The target is a bacterial protein-tyrosine-phosphatase.

Target sequence: MIKILFLCHGNICRSPMTEFVMKDMVKKAGLAQEFQIESAATSTEEIGNPVYPPARRKLAEHGIDCSGKTAWQLQNSDYDKYDLLIGMDHANIRSMYQICGGDFADKMHLLMDFTSRPGEVADPWYTGDFDATWRDVMEGCQGLLDDLLKKRGVI

Starting minibinder sequence: MSFLDIMLELGVILGLDLDDPQSRNEYETLIDYAFELDVLLQNYEQGNISDEEFERRLRNFERRVREFERRVREFMRRRREQQ

The two are predicted to dock like this:
Amino acid sequence: MIKILFLCHGNICRSPMTEFVMKDMVKKAGLAQEFQIESAATSTEEIGNPVYPPARRKLAEHGIDCSGKTAWQLQNSDYDKYDLLIGMDHANIRSMYQICGGDFADKMHLLMDFTSRPGEVADPWYTGDFDATWRDVMEGCQGLLDDLLKKRGVI
Amino acid sequence: MSFLDIMLELGVILGLDLDDPQSRNEYETLIDYAFELDVLLQNYEQGNISDEEFERRLRNFERRVREFERRVREFMRRRREQQ
């Protein structure tokens, strides 16, 4: 069982999109039983709110349902509950350090660091570009899955 | 010299170029490490972690920075060989 927590600032756009894309991807690979996949916020701003409608719509265009998801905030105690804590940008990583006290077991990574184009997933709340977010999330999740399967000896 | 200054100097030593988007990402990672070290020191000074735990965490941090250096050097070396 590999336990993954995806994080972004509000937990209404990037990290829930990543959560549900990754869930769909592992399910289609026949690996749903090997993963526990969740997402959370680094801030308190959106706690309790559902996935932002444009993000929900983007997921629905690809047959992915996110009903029931509401935003919650990362706590210090969550560091020990997951094998990986994956942020979308460097601001997320720095917030995660502050909340968890650092990354002493090497669990914290950027999503796009698992791809051939390391970097950040831009915040579509400000860019308005949910197509770019979708492409980044798909590529990042595929790269992450490939990395995890290689390390586990599956491929 | 601040932790930020130390980490940015490491970026220069590694040959990172701020005009290259990938190098910019690695510089941001070094800034993240400087922030992490500040958090560690603050927790220690506030009495939130013991001397033994501080030393253990600092050793783990140093190992992670050395692994980062090795990864960046190998990546840069491979890019030069392919050009």

All structures and effects on binding described here are inferred by computation, not observed in experiments.

## Trial 1: R24Y

R24Y, in binder helix 2, is predicted to stabilize the complex and is carried forward. Neither arginine nor tyrosine holds a steady target contact here. Nearby, binder E28 gains a backbone hydrogen bond with target R94, so the benefit may be indirect.

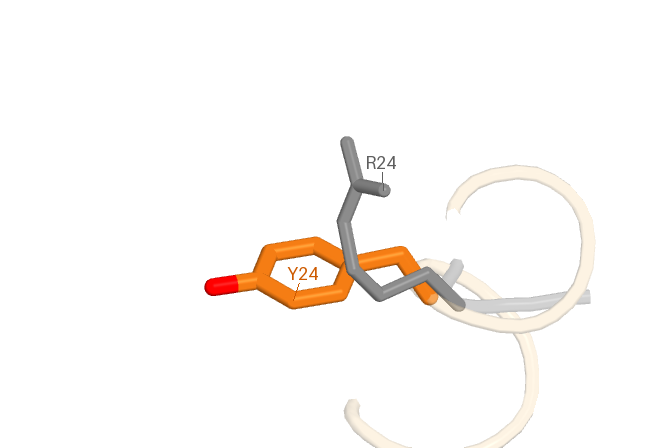
R24Y, with the old side chain gray and the new one orange; target residues, blue in other close-ups, are too distant to draw. In every panel, a dashed line is a polar contact in that particular model; the text follows the consensus of the predictions, so the two can differ.

## Trial 2: E28P+V39F

E28P+V39F comes out far behind the best design so far in the prediction. Binder E28 had rested against target H90 and formed a salt bridge with R94, while binder V39 met target Q98 and G101. The variant cannot be placed reliably. Proline may distort helix 2, or phenylalanine may crowd the target.

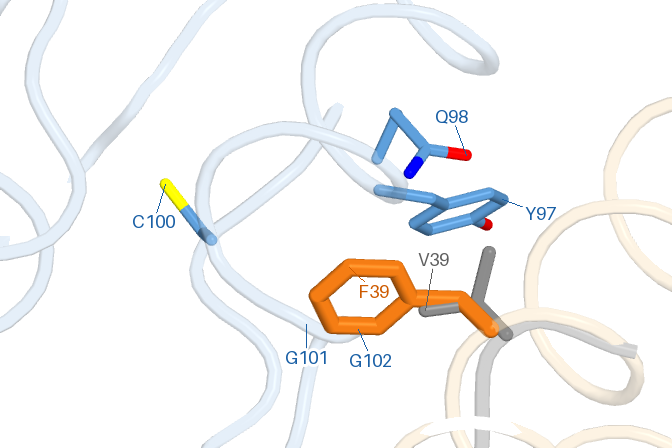
V39F, overlaid on the earlier pose, near target Y97, Q98 and G101.

## Trial 3: N25L+R64H

N25L+R64H is predicted to destabilize the complex greatly, leaving the binder's position uncertain. Leucine cannot reproduce the side-chain hydrogen bond from binder N25 to target H90. Histidine, shorter and mostly neutral, is unlikely to preserve binder R64's salt bridge with target D106 and hydrogen bond to the D103 backbone. Either loss could be responsible.

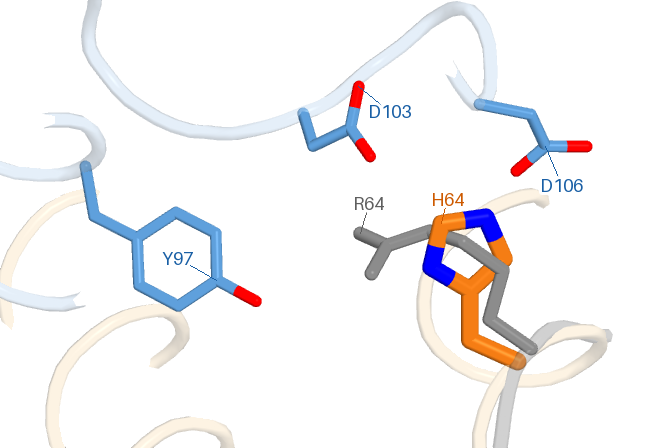
R64H, overlaid on the earlier pose, with target Y97, D103 and D106.

## Trial 4: E36P

With E36P, the design falls far behind in the prediction. The glutamate had lain against target Y97 and G102 and hydrogen-bonded to the D103 backbone, whereas the variant has no dependable placement. Proline both removes that side chain and tends to break helices, and this trial cannot separate those effects.

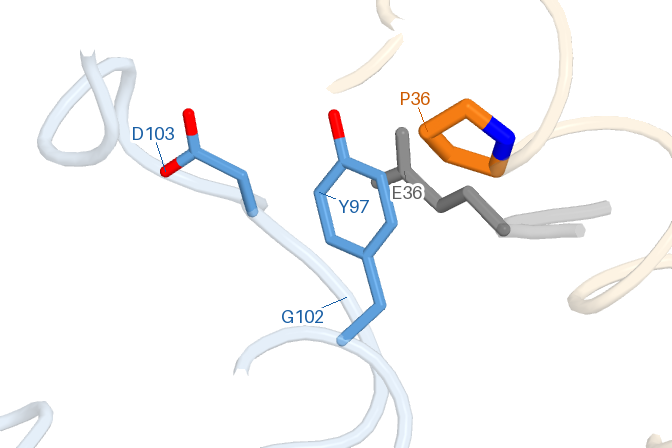
E36P, overlaid on the earlier pose, beside target Y97, G102 and D103.

## Trial 5: N25V+I31W

A large destabilization of the complex is predicted for N25V+I31W, and no clear binding arrangement emerges. Valine lacks the amide that links binder N25 to target H90. Tryptophan may also be too bulky for the spot where binder I31 leans on target R94.

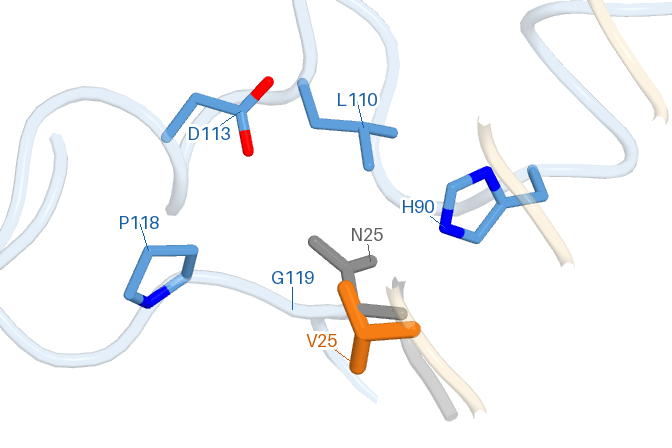
N25V, overlaid on the earlier pose, near target H90, D113 and P118.

## Trial 6: I13E+E28Q

I13E+E28Q comes out ahead in the prediction, and both substitutions join R24Y in the best design so far. Binder position 13, in helix 1, has no lasting target contact before or after. Binder Q28 keeps the contact with target H90 and the backbone hydrogen bond with R94, and replaces the R94 salt bridge with a hydrogen bond. A charge at position 28 therefore seems unnecessary, although either substitution could supply the gain.

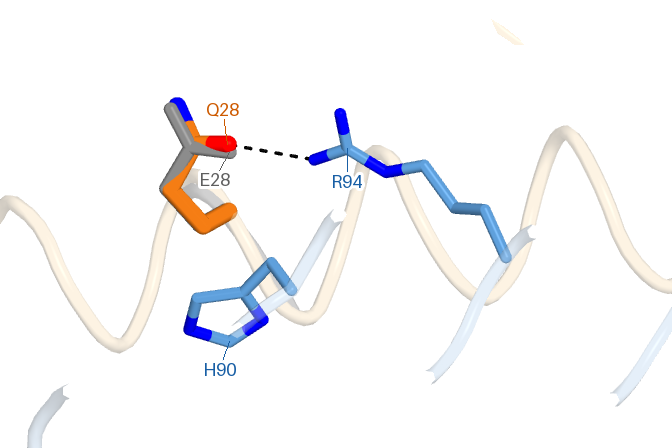
E28Q with target H90 and R94.

## Trial 7: E36S+N60Y

E36S+N60Y is predicted to destabilize the complex severely. Binder S36 still touches target Y97 but no longer reaches G102 or the D103 backbone. In helix 3, binder N60 had hydrogen-bonded to target D106 and the F104 backbone; tyrosine instead lies across D103, F104 and D106 and bonds to the D106 backbone.

Binder R63 also loses its salt bridge with target D106, binder R64 its bond to the target D103 backbone, and binder V39 its contact with target Q98. The ring's new contacts apparently do not offset these losses.

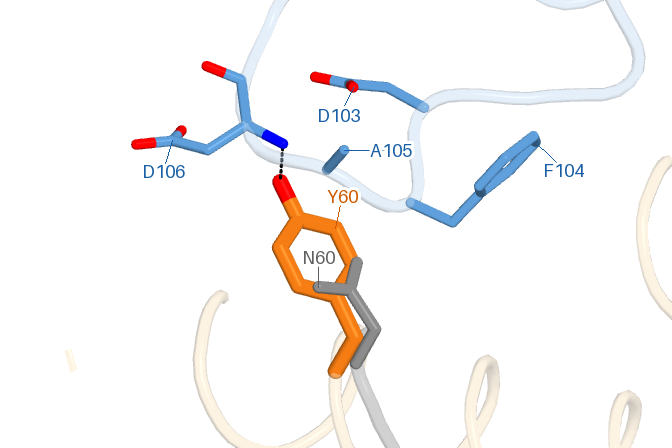
N60Y with target D103, F104, A105 and D106.

## Trial 8: Q28D

Q28D comes out behind in the prediction. Aspartate stays against target H90 but loses the hydrogen bonds with R94 and sits near the like charge of target E120. Binder N25 gains contacts with target D113 and G119, while binder I31 and V39 lose theirs with target R94 and Q98, respectively. Since both glutamate and glutamine engage R94, aspartate's shorter reach is a plausible cause, perhaps compounded by repulsion.

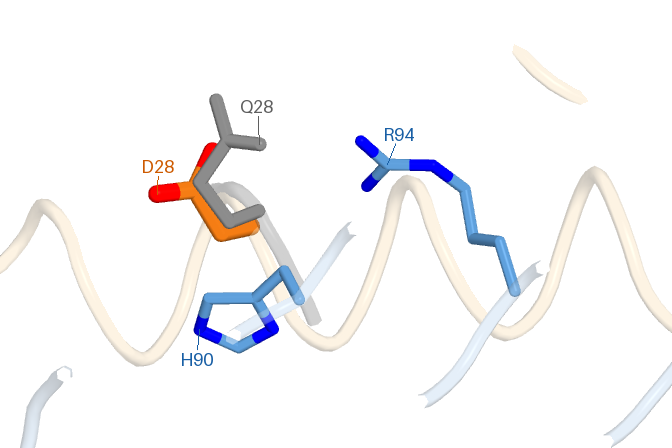
Q28D beside target H90 and R94.

## Trial 9: N25M+F35P

The prediction puts N25M+F35P far behind, without a trustworthy bound position. Proline removes the binder F35 ring from target R94, Y97 and Q98 and may bend helix 2. Methionine also gives up the amide that bonds to target H90, so the cause is ambiguous.

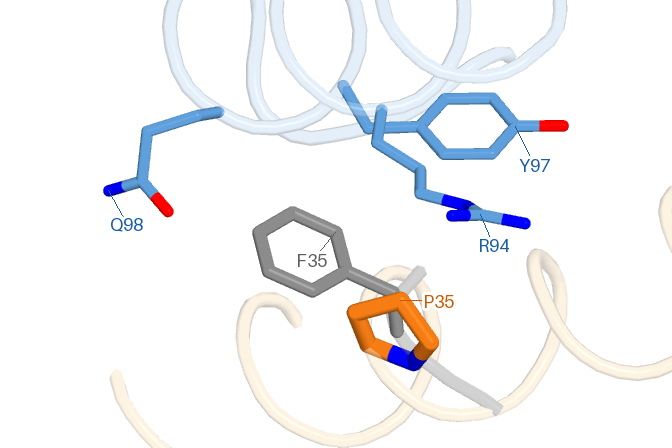
F35P, overlaid on the earlier pose, with target R94, Y97 and Q98.

## Trial 10: F35S+E36L

F35S+E36L is predicted to destabilize the complex strongly, and the binder's placement becomes unreliable. Serine offers little of the surface that binder F35 presents to target R94, Y97 and Q98. Leucine cannot replace the hydrogen bond from binder E36 to the target D103 backbone. Both changes may contribute.

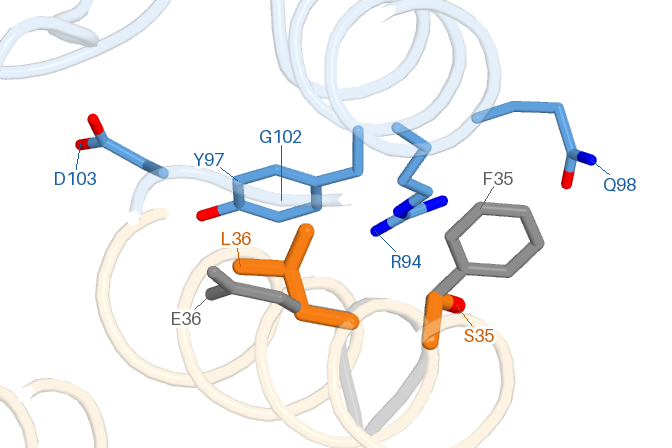
F35S+E36L, overlaid on the earlier pose, near target R94, Y97, Q98 and D103.

## Trial 11: Y33Q+R63K

Y33Q+R63K lands far behind the best design so far in the prediction. Binder Y33 had only grazed target Y97, and binder R63 had formed a salt bridge with target D106. Lysine keeps the positive charge, yet the variant cannot be positioned with confidence. The contacts do not readily explain so large a loss.

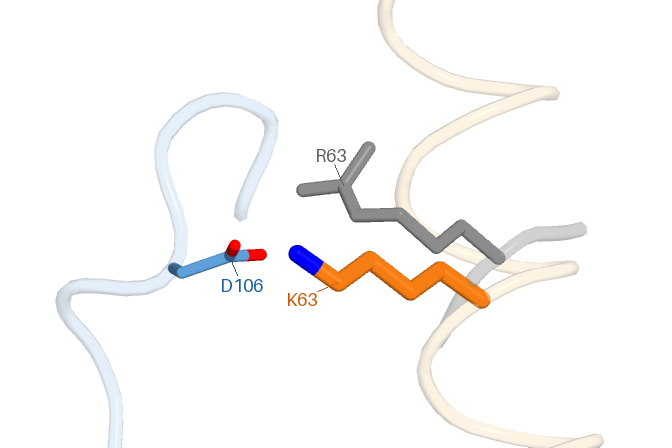
R63K, overlaid on the earlier pose, beside target D106.

## Trial 12: F35S+R64V

For F35S+R64V, the predicted destabilization is large, with no settled arrangement of the complex. The pair removes both the ring that covers target R94, Y97 and Q98 and the arginine that engages target D103 and D106. Short, nonpolar valine can supply neither arginine's hydrogen bond nor its salt bridge.

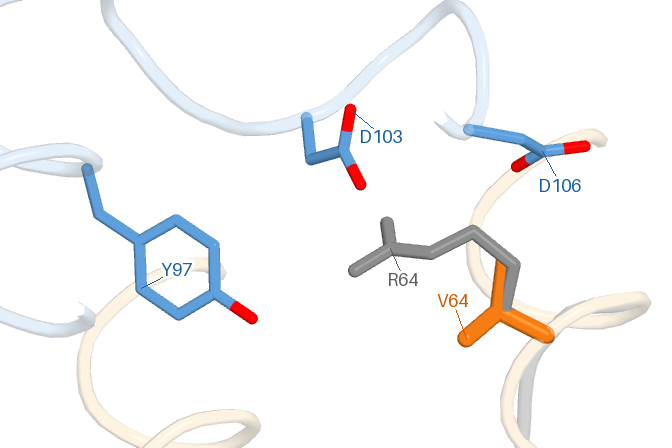
R64V, overlaid on the earlier pose, near target Y97, D103 and D106.

## Trial 13: E36T

E36T comes out far behind in the prediction and has no reliable placement. Threonine is probably too short to follow glutamate past target Y97 and G102 to the D103 backbone, and its branching is less suited to a helix. The sensitivity of binder position 36 thus extends beyond proline.

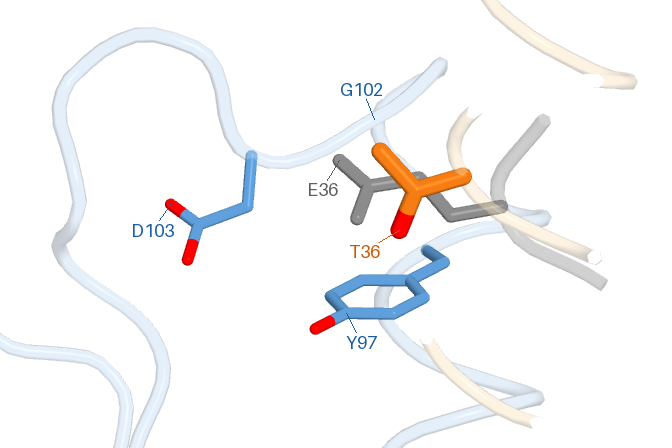
E36T with target Y97, G102 and D103.

## Trial 14: Y24K+F35E

Y24K+F35E is predicted to destabilize the complex greatly, leaving its geometry in doubt. In the best design so far, binder Y24 hydrogen-bonds to target E120. Lysine changes that partner, while glutamate puts a charge where the binder F35 ring meets target R94, Y97 and Q98. Any attraction to R94 appears insufficient to compensate for the pair.

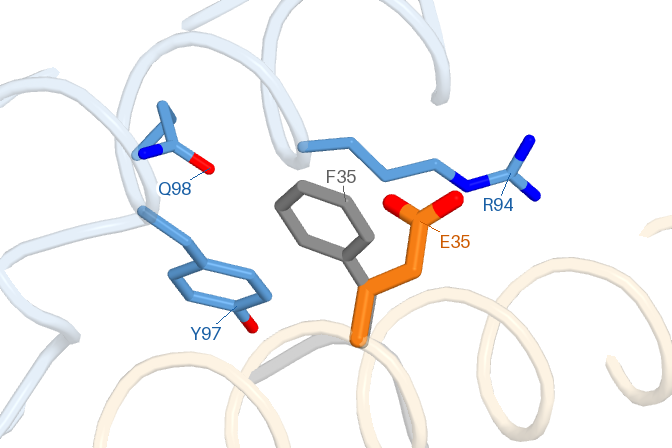
F35E, overlaid on the earlier pose, beside target R94, Y97 and Q98.

## Trial 15: N25S+E36L

N25S+E36L trails far behind in the prediction. Binder S25 loses the hydrogen bond to target H90 and only skims H90 and P118. Binder L36 still lies against target Y97 and G102 but makes no bond to the D103 backbone.

Elsewhere, binder N43 gains a hydrogen bond to the target G101 backbone, and binder R64 trades close packing with target D103 for a salt bridge. Binder D32 and N60 lose their packing against target I93 and F104, respectively. The result suggests that filling space at position 36 is not enough, though N25S may share the blame.

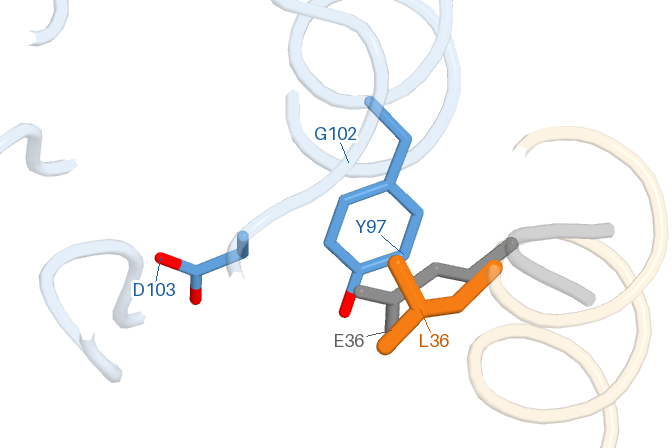
E36L beside target Y97, G102 and D103.

## Trial 16: Y24N+I31Q

Together, Y24N+I31Q are predicted to destabilize the complex substantially. Binder N24 loses tyrosine's hydrogen bond to target E120, and binder Q31 only brushes target R94, where isoleucine had fitted closely. A new salt bridge between binder R64 and target D103 does not rescue the design. The hydrocarbon part of R94 may prefer a nonpolar neighbour.

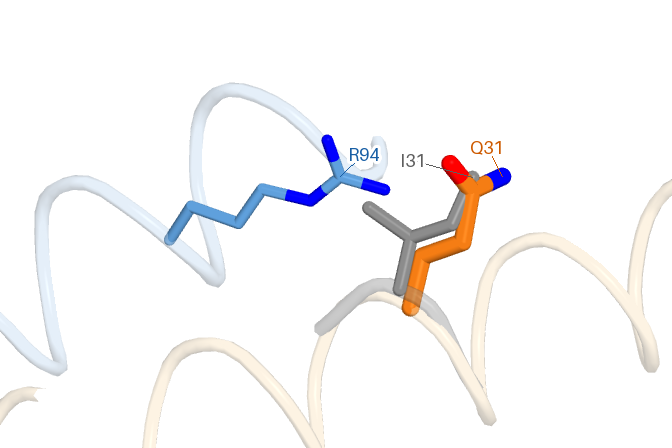
I31Q next to target R94.

## Trial 17: L16D+F75R

L16D+F75R is predicted to stabilize the complex, and both substitutions enter the best design so far. Binder positions 16, in helix 1, and 75, in helix 3, exchange hydrophobic side chains for charged ones. Neither touches the target consistently before or after, so the contacts leave this gain unexplained.

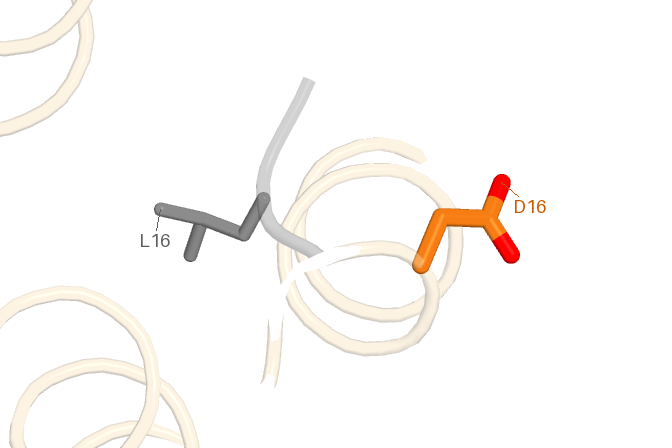
L16D, with the old binder overlaid on the new pose and no target residue near enough to draw.

## Trial 18: F35S+R57I

F35S+R57I comes out far behind in the prediction. Binder I57 preserves arginine's contact with target F104, and binder E36 gains packing against target D103. Binder S35, however, scarcely reaches target R94, Y97 and Q98. Loss of the ring is the likelier cause, consistent with the other F35 variants, although it is not isolated here.

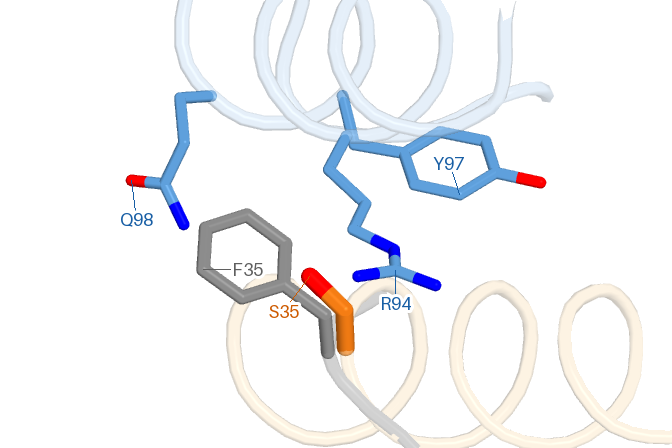
F35S with target R94, Y97 and Q98.

## Trial 19: Q28M+D32P

Q28M+D32P is predicted to destabilize the complex severely and yields no credible bound arrangement. Binder D32 had nestled among target H90, I93 and R94, with a hydrogen bond to H90 and a salt bridge to R94. Proline removes that carboxylate and may disrupt helix 2, while methionine lacks the amide joining binder Q28 to target R94.

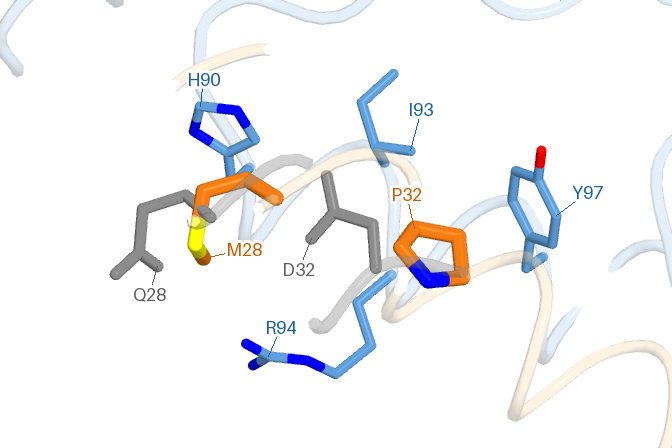
Q28M+D32P with target H90, I93, R94 and Y97.

## The final design and what the target favors

The best design overall carries I13E+L16D+R24Y+E28Q+F75R. It comes out far ahead of the start in the prediction, with a confidently modelled interface.

Final sequence: MSFLDIMLELGVELGDDLDDPQSYNEYQTLIDYAFELDVLLQNYEQGNISDEEFERRLRNFERRVREFERRVRERMRRRREQQ

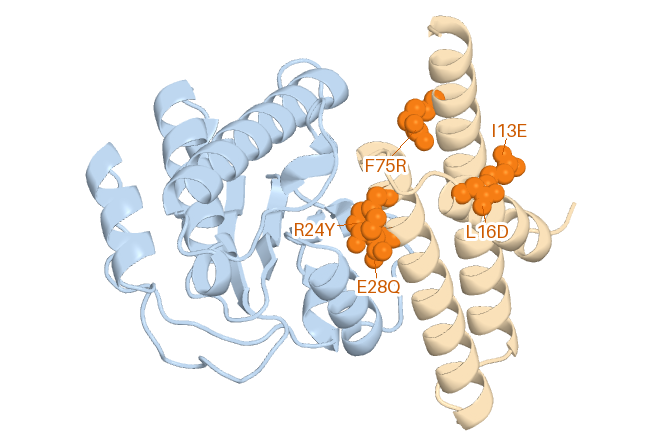
The final complex, with the target pale blue, the binder pale orange and the side chains that differ from the start as orange spheres.

The predictions favor a binder whose helix 2 follows the target from H90 to Q98 and reaches the loop beyond. Target H90 and R94 take polar partners: an amide at binder position 25, glutamine or glutamate rather than aspartate at 28, and aspartate at 32. Binder I31, F35 and V39 supply nonpolar surface, with the F35 ring spanning target R94, Y97 and Q98. Position 36 favors glutamate, which reaches the target D103 backbone.

On helix 3, binder R57 and N60 meet target F104, with N60 bonding to its backbone. Binder R63 and R64 pair with target D106, and R64 also bonds to the target D103 backbone. Among these interface positions, only 28 and 36 are tested by single substitutions, so the other preferences are more tentative.

The predictions disfavor designs that put proline in helix 2, remove the F35 ring, make position 36 shorter or nonpolar, or replace the arginines facing target D106. They favor keeping this mixed polar and nonpolar face largely intact, with room for change at positions away from it.